Designing a minibinder for a Streptomyces SUKH-4 immunity protein

The target is the SUKH-4 immunity protein of a Streptomyces toxin-antitoxin system, possibly just one domain of it.

Target sequence: MGLPAFTGAEMSLVAVAEQGLTELTAEEVWGDGGSSPYYLLGTWLDGRIVLHGDSGAVHRLPAEGEEDDSDPQVAASLGQFVTMLQNYISGRCLLPMASSRTEREDVRDEIEDSLTAIDEGGGASRAWTYALHDND

Starting binder, 90 residues: SSEELVKELFEEIKERLKEKGFEISEETLEKIKKLLEVIISASNFENLTDHLNLFAKEAQDLYNSIAEEQGDSKRARKILWIIAKVLFSR

A model of the two together, with the target as the first chain:
């Protein structure tokens, strides 16, 4: 399964079919001497999106100057991340059709429910929450 | 061909709606098909954001029609979400 090329919602993903993945060390990611490889998938909200080579989980790393995130996982697997992204993108189409703040909140809740149904922890992450509650 | 793509996506949408238990009038099904024709014929847009904006613009009348037919705007959103997923997961 390859990552789609995507630019939107302050996210930019690397098109896997056009280029290989950039490997990062645990030191580059966390500043420690860990041995697990990470792979750069792109950027989101000025932070990096990485794939943890051992677990397969997808993390969004805070941007420079952003408060640290003790739970940076946005999806438990790359496949789940792609599915969550598809649900988010298609669900976001419905926001302009909402006629009230209550209806917009309902749409956001429905999208959030779809994400947490895929990965409960990741769907409630800081990154997905910011993406869902970005301005109208 | 774009005509064959519209037919494939339309049949997939009908199947998914049936699986979810939605009953959709023939009038509404025709509006769905016309929406697919508009979106697919405009597939020369360079990025996903432009396609999403076109979908939201062109689907407004369909949304209103479905909401009236179903008696429930939440059901109308679920139906449109299925349509969007079929269009944008390819």
């Amino acid at each position: 399964m390859g990552l789609p090329a995507f630019t939107g919602a302050e996210m930019s993903l690397v098109a896997v079919a056009e280029q290989g993945l950039t490997e990062l060390t645990a030191e580059e990611v966390w500043g420690d001497g860990g041995s697990s490889p990470y792979y750069l998938l792109g950027t989101w909200l000025d932070g990096r999106i990485v794939l943890h080579g051992d677990s397969g989980a997808v993390h969004r790393l805070p941007a420079e100057g952003e408060e640290d995130d003790s739970d940076p996982q946005v999806a438990a697997s790359l496949g789940q991340f792609v599915t969550m992204l598809q649900n988010y993108i298609s669900g976001r189409c419905l926001l302009p059709m909402a006629s009230s703040r209550t209806e917009r909140e309902d749409v956001r809740d429905e999208i959030e429910d779809s994400l947490t149904a895929i990965d409960e922890g990741g769907g409630a992450s800081r990154a997905w929450t910011y993406a869902l509650h970005d301005n109208d | 061909s774009s005509e064959e793509l519209v037919k494939e996506l339309f049949e997939e949408i009908k199947e998914r709606l049936k699986e979810k238990g939605f009953e959709i009038s023939e009038e509404t099904l025709e509006k769905i098909k016309k929406l697919l024709e508009v979106i697919i014929s405009a597939s020369n847009f360079e990025n996903l954001t432009d396609h999403l904006n076109l979908f939201a613009k062109e689907a407004q009348d369909l949304y209103n029609s479905i909401a009236e037919e179903q008696g429930d705007s939440k059901r109308a959103r679920k139906i449109l979400w299925i349509i969007a997923k079929v269009l944008f997961s390819r």

The target site comprises helical residues from Gln86 to Met97 and from Glu103 to Ser114, plus a loop from Ala5 to Glu10. None of these binders has been made or assayed, so every structure and outcome is a prediction. All substitutions are in the binder, and each mutant is compared with the template, the best design so far.

1. Problem: What do p.Arg77Asn and p.Ala84Ser do together? Solution: Predicted binding is much weaker, and the mutant cannot be placed reliably. In the template, helix 4 offers Arg77 for salt bridges to target Glu103 and Glu110, and Ala84 against target Ser90. Short, neutral asparagine cannot form such bridges, a likely cost, though serine may contribute.

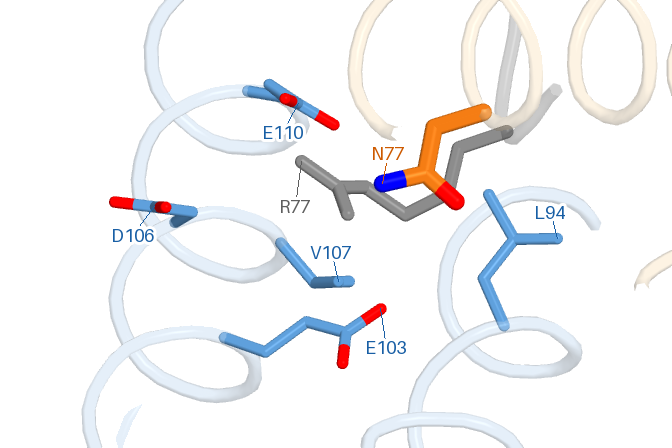
p.Arg77Asn laid onto the earlier pose near target Glu103 and Glu110, with the old side chain gray, the new one orange and target residues blue. Dashes in these pictures mark polar contacts in a single prediction; a bond that most other predictions lack is treated as absent in the text.

2. Problem: How does p.Trp81His with p.Ser89Thr fare? Solution: It weakens predicted binding. In helix 4, His81 still hydrogen-bonds to target Ser90, but loses tryptophan's contacts with target Leu94, Glu110, Ile111 and Ser114. Thr89 sits closer against target Gln86. The smaller ring probably leaves hydrophobic surface uncovered.

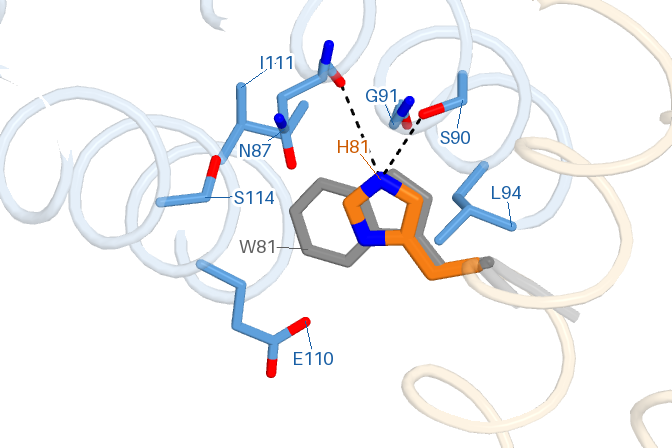
p.Trp81His with target Ser90, Leu94 and Ile111.

3. Problem: What follows from p.Gln60Lys, in helix 3? Solution: Predicted binding is stronger, and this mutant becomes the template. Gln60 lay against target Met97, whereas Lys60 only grazes target Pro96, so the contacts do not explain the gain.

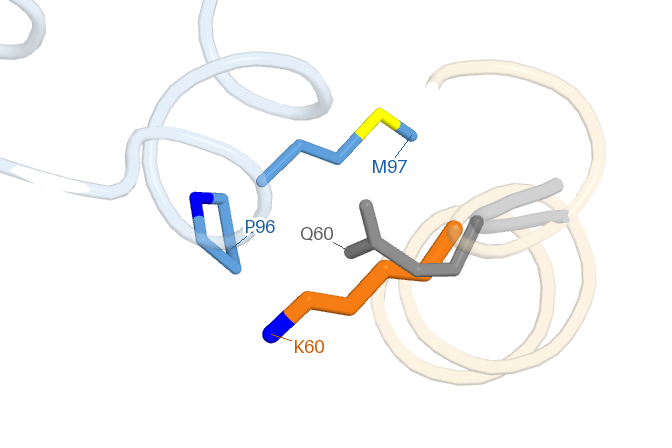
p.Gln60Lys with target Pro96 and Met97.

4. Problem: What happens with p.Tyr63Trp and p.Leu80Glu? Solution: Predicted binding becomes far weaker, with no dependable placement. Tyr63, in helix 3, covered target Met97 and hydrogen-bonded to target Glu103, while Leu80 brushed target Leu94 and Met97. Losing the hydroxyl or putting a charge beside these hydrophobic residues could each be responsible.

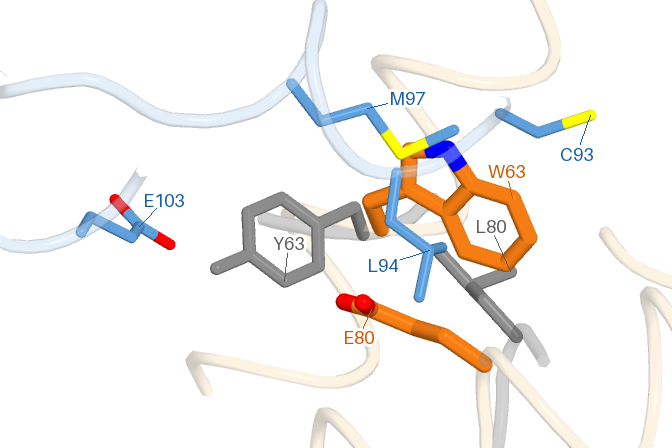
p.Tyr63Trp and p.Leu80Glu laid onto the earlier pose, with target Leu94, Met97 and Glu103.

5. Problem: What does p.Arg77Phe do alone? Solution: The mutant is predicted to bind more weakly. The ring lies against target Leu94, Val107 and Glu110, but the salt bridges vanish, and binder Phe55 leaves target Cys93 and Met97. Hydrophobic contact apparently cannot replace arginine's charge pairing.

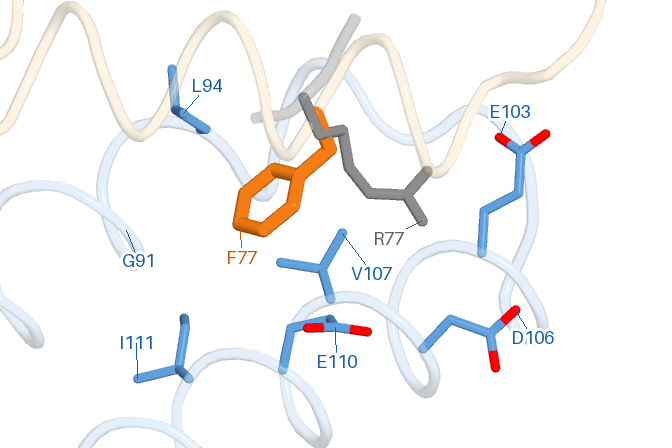
p.Arg77Phe with target Leu94, Glu103, Val107 and Glu110.

6. Problem: How do p.Tyr63Met and p.Arg77Lys compare with the template? Solution: Predicted binding is far weaker, and the binder's position is uncertain. Both original residues engaged target Glu103. Methionine lacks tyrosine's hydroxyl, and lysine keeps the charge without arginine's broad hydrogen-bonding group. Either may matter, but retaining the charge does not save this pair.

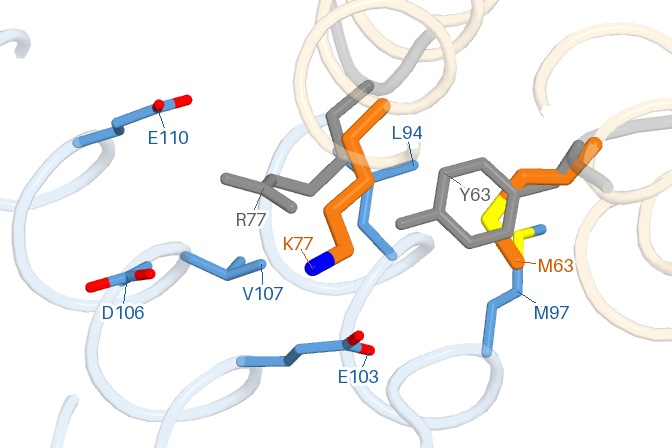
p.Arg77Lys and p.Tyr63Met with target Met97, Glu103 and Glu110.

7. Problem: What comes of p.Thr49Glu with p.Lys85Leu? Solution: Stronger predicted binding results, and both enter the template. In helix 3, Glu49 gives up threonine's hydrogen bond to the target Thr7 backbone and merely skims that loop. In helix 4, Lys85 hardly met the target, while Leu85 rests against target Gln86 and its backbone hydrogen-bonds to target Ser90. Binder Lys60 also engages target Met97. The closer fit may help, but neither substitution is isolated.

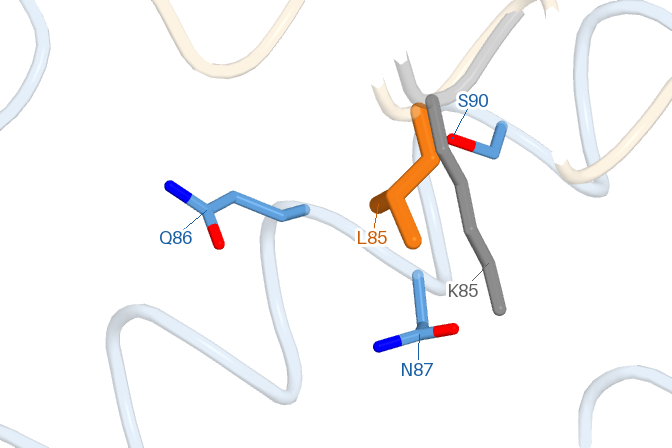
p.Lys85Leu with target Gln86, Asn87 and Ser90.

8. Problem: What does the reversion p.Lys60Gln do? Solution: Predicted binding turns weaker. In this template, Lys60 lies along target Met97 and hydrogen-bonds to its backbone, while Gln60 only brushes Pro96 and Met97. Lysine's reach may help, although it was also favored earlier without that bond.

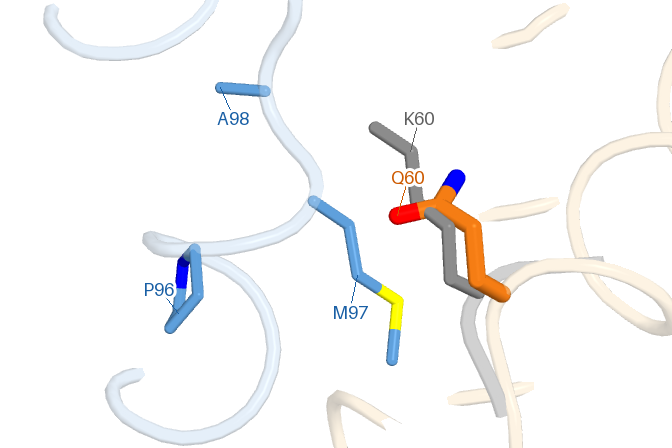
p.Lys60Gln with target Pro96, Met97 and Ala98.

9. Problem: What is the effect of p.Leu48Met and p.Glu49Gly? Solution: Predicted binding is about the same, so the template stays. In helix 3, Met48 retains leucine's contacts with target Phe6 and Ile89 and adds a backbone hydrogen bond with target Thr7. Gly49, like glutamate, scarcely meets the loop. Methionine seems to fill the same hydrophobic role.

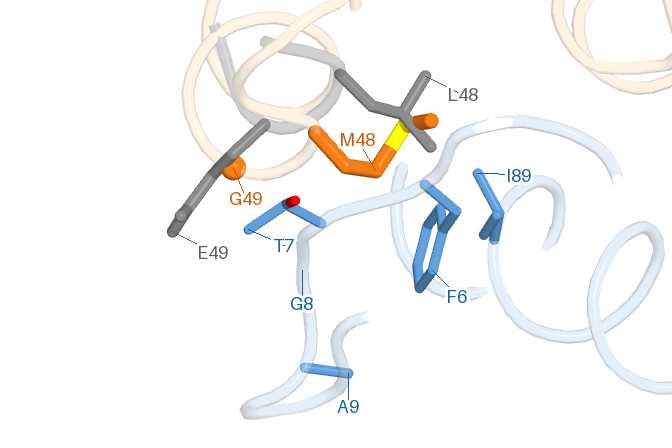
p.Leu48Met and p.Glu49Gly with target Phe6, Thr7 and Ile89.

10. Problem: How does p.Arg77Gln with p.Leu85Thr behave? Solution: Much weaker binding is predicted. Gln77 keeps contact with target Val107 but loses Leu94 and the salt bridges. Thr85 leaves target Gln86 and only grazes Ser90. Both shorter side chains plausibly contribute.

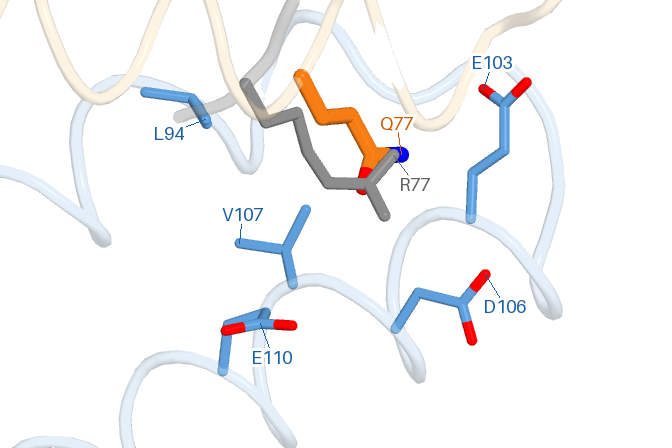
p.Arg77Gln with target Glu103, Val107 and Glu110.

11. Problem: What about p.Asn47Asp, in a binder loop? Solution: Predicted binding hardly changes, and the substitution is not kept. Either residue just brushes target Thr7, so the added charge probably has little to act on.

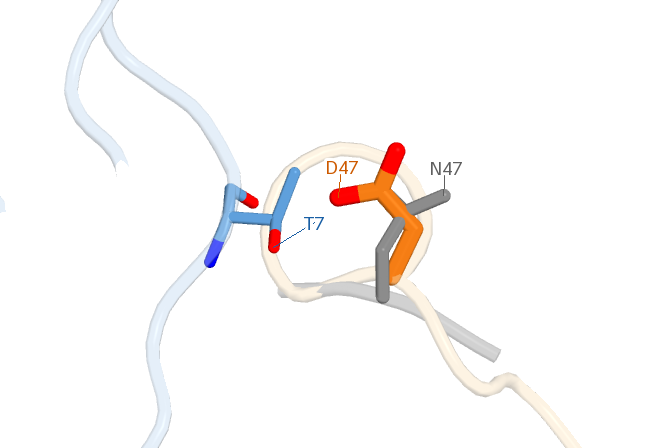
p.Asn47Asp with target Thr7.

12. Problem: What do p.Leu52Ile and p.Phe88Val bring? Solution: The pair makes predicted binding stronger and joins the template. Position 52, in helix 3, trades target Ile89 for Arg92 while keeping Cys93. Position 88, in helix 4, trades target Cys93 for Gln86 while keeping Ile89. Binder Glu46 gains a backbone hydrogen bond with target Thr7. These branched side chains may fit the target helix better, though their separate effects are unknown.

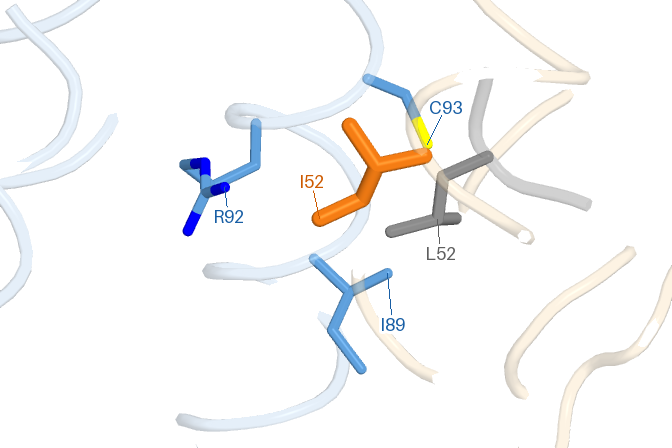
p.Leu52Ile with target Ile89, Arg92 and Cys93.

13. Problem: What does p.Phe55Leu, in helix 3, do? Solution: Predicted binding is weaker. Phenylalanine spans target Cys93 and Met97, whereas leucine holds only Cys93, and binder Glu46 loses its backbone bond. The larger ring seems better suited to these sulfur-containing side chains.

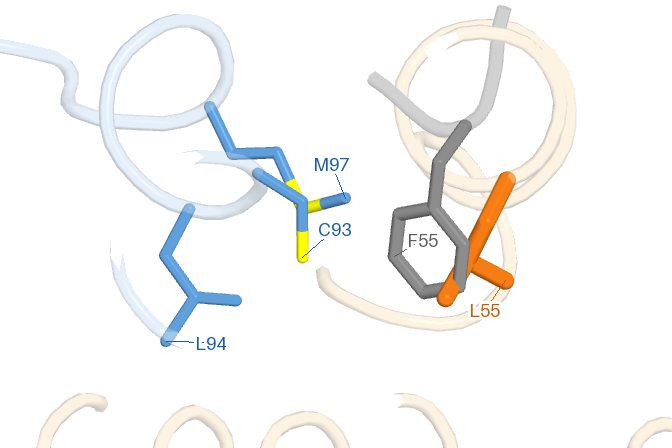
p.Phe55Leu with target Cys93, Leu94 and Met97.

14. Problem: How does p.Glu46Asp, in the binder loop, fare? Solution: It leaves predicted binding essentially level, and the template stands. Both residues bond with target Thr7 backbone to backbone, which presumably makes side-chain length unimportant.

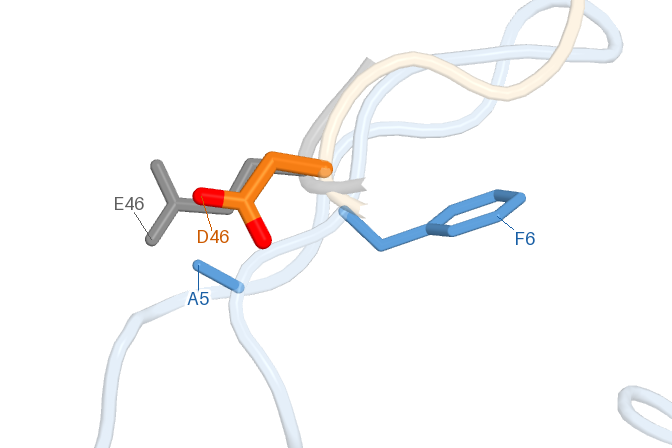
p.Glu46Asp with target Ala5 and Phe6.

15. Problem: What follows from p.Glu49Trp and p.Ala56Leu? Solution: Weaker binding is predicted. In this template, Glu49 hydrogen-bonds to the backbone of target Ala9 and Glu10, despite the like charge of Glu10. Trp49 instead meets target Phe6 and Ile89. In helix 3, Leu56 keeps alanine's contact with target Pro96 but trades Met97 for Cys93, and binder Phe55 also loses Met97. The added bulk may shift the binder.

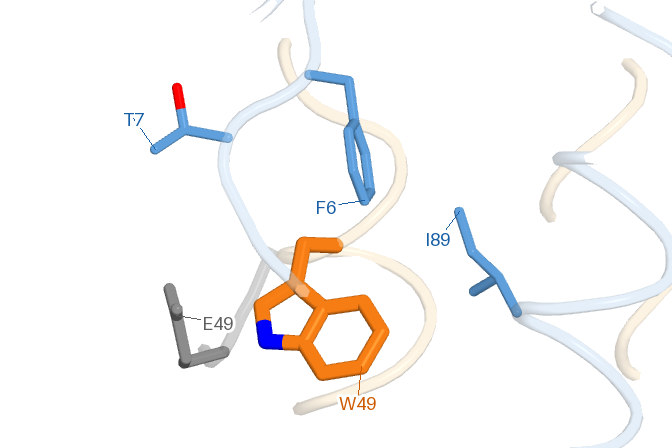
p.Glu49Trp with target Phe6, Thr7 and Ile89, the old binder laid onto the new pose.

16. Problem: What does p.Arg77Phe do in the current template? Solution: Predicted binding is again weaker. The ring touches target Leu94, Met97 and Val107, but the salt bridges go, as does the hydrogen bond from binder Tyr63 to target Glu103. The target glutamates appear to need polar partners.

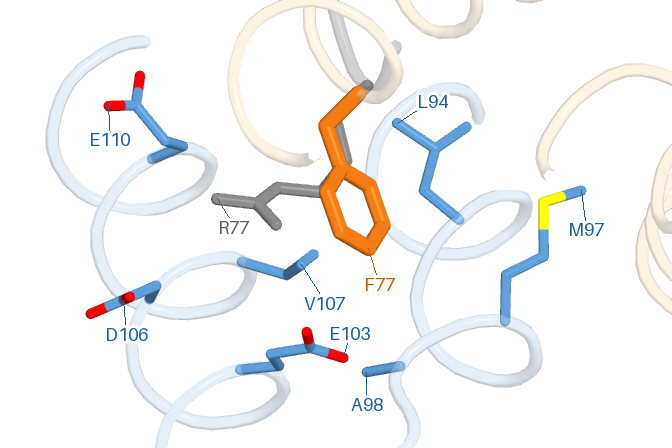
p.Arg77Phe with target Leu94, Met97, Glu103, Val107 and Glu110.

17. Problem: What happens when p.Asn47Thr accompanies p.Phe55Leu? Solution: This mutant has weaker predicted binding. Position 47 remains marginal, now near target Ala5 rather than Thr7 and Gly8. Leu55 makes only light contact with target Cys93 and Met97. Since p.Phe55Leu also lost ground alone, it is the likelier cause.

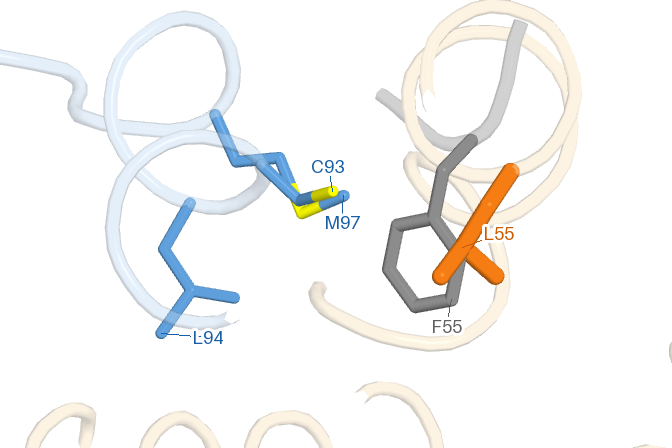
p.Phe55Leu with target Cys93, Leu94 and Met97.

18. Problem: What do p.Glu49Lys and p.Arg77Gly do? Solution: They make predicted binding far weaker. Lys49 finds no lasting contact in place of glutamate's bonds to the target loop, despite the nearby negative charge of target Glu10. Gly77 loses the salt bridges and target Val107, and may loosen its own helix. Earlier results point to position 77, though lysine may add to the loss.

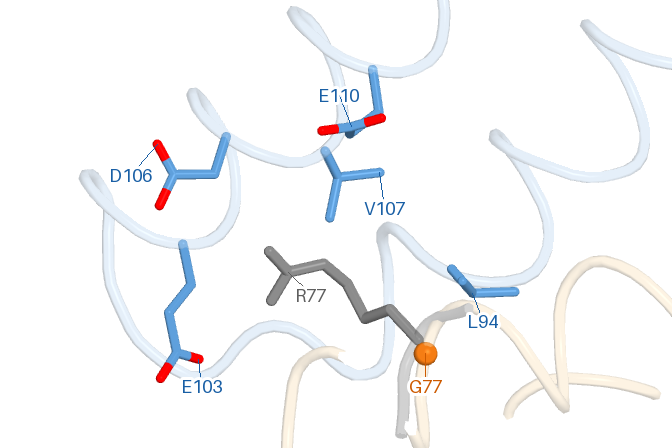
p.Arg77Gly with target Leu94, Glu103, Val107 and Glu110.

The best design is mutant 12, carrying p.Thr49Glu, p.Leu52Ile, p.Gln60Lys, p.Lys85Leu and p.Phe88Val. Its predicted binding is far stronger than the starting binder's, and its interface is modelled with confidence.

Final sequence: SSEELVKELFEEIKERLKEKGFEISEETLEKIKKLLEVIISASNFENLEDHINLFAKEAKDLYNSIAEEQGDSKRARKILWIIALVLVSR

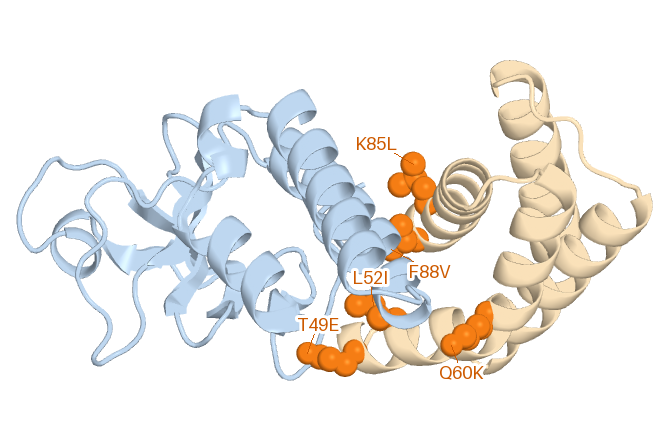
The whole final complex, with the target pale blue, the binder pale orange and side chains that differ from the start as orange spheres.

The predictions favor a binder that covers the target's hydrophobic helical surface and pairs with the glutamates beside it. The clearest preference is arginine at binder position 77, facing target Glu103 and Glu110, since every mutant lacking it has weaker predicted binding. Phenylalanine at 55 suits target Cys93 and Met97. Lysine outperforms glutamine at 60, although it makes no firm contact in the final model.

Evidence from paired substitutions also favors the large ring of Trp81 reaching target Leu94 and Ile111, the hydroxyl of Tyr63 at target Glu103, and aliphatic residues at 52, 85 and 88 along target Gln86 to Cys93. Binder positions 46 to 48 tolerate conservative changes. The predictions argue against neutralizing position 77 or shrinking the rings at 55 and 81 and, less certainly, against a charge at 80 or added bulk at 49 and 56.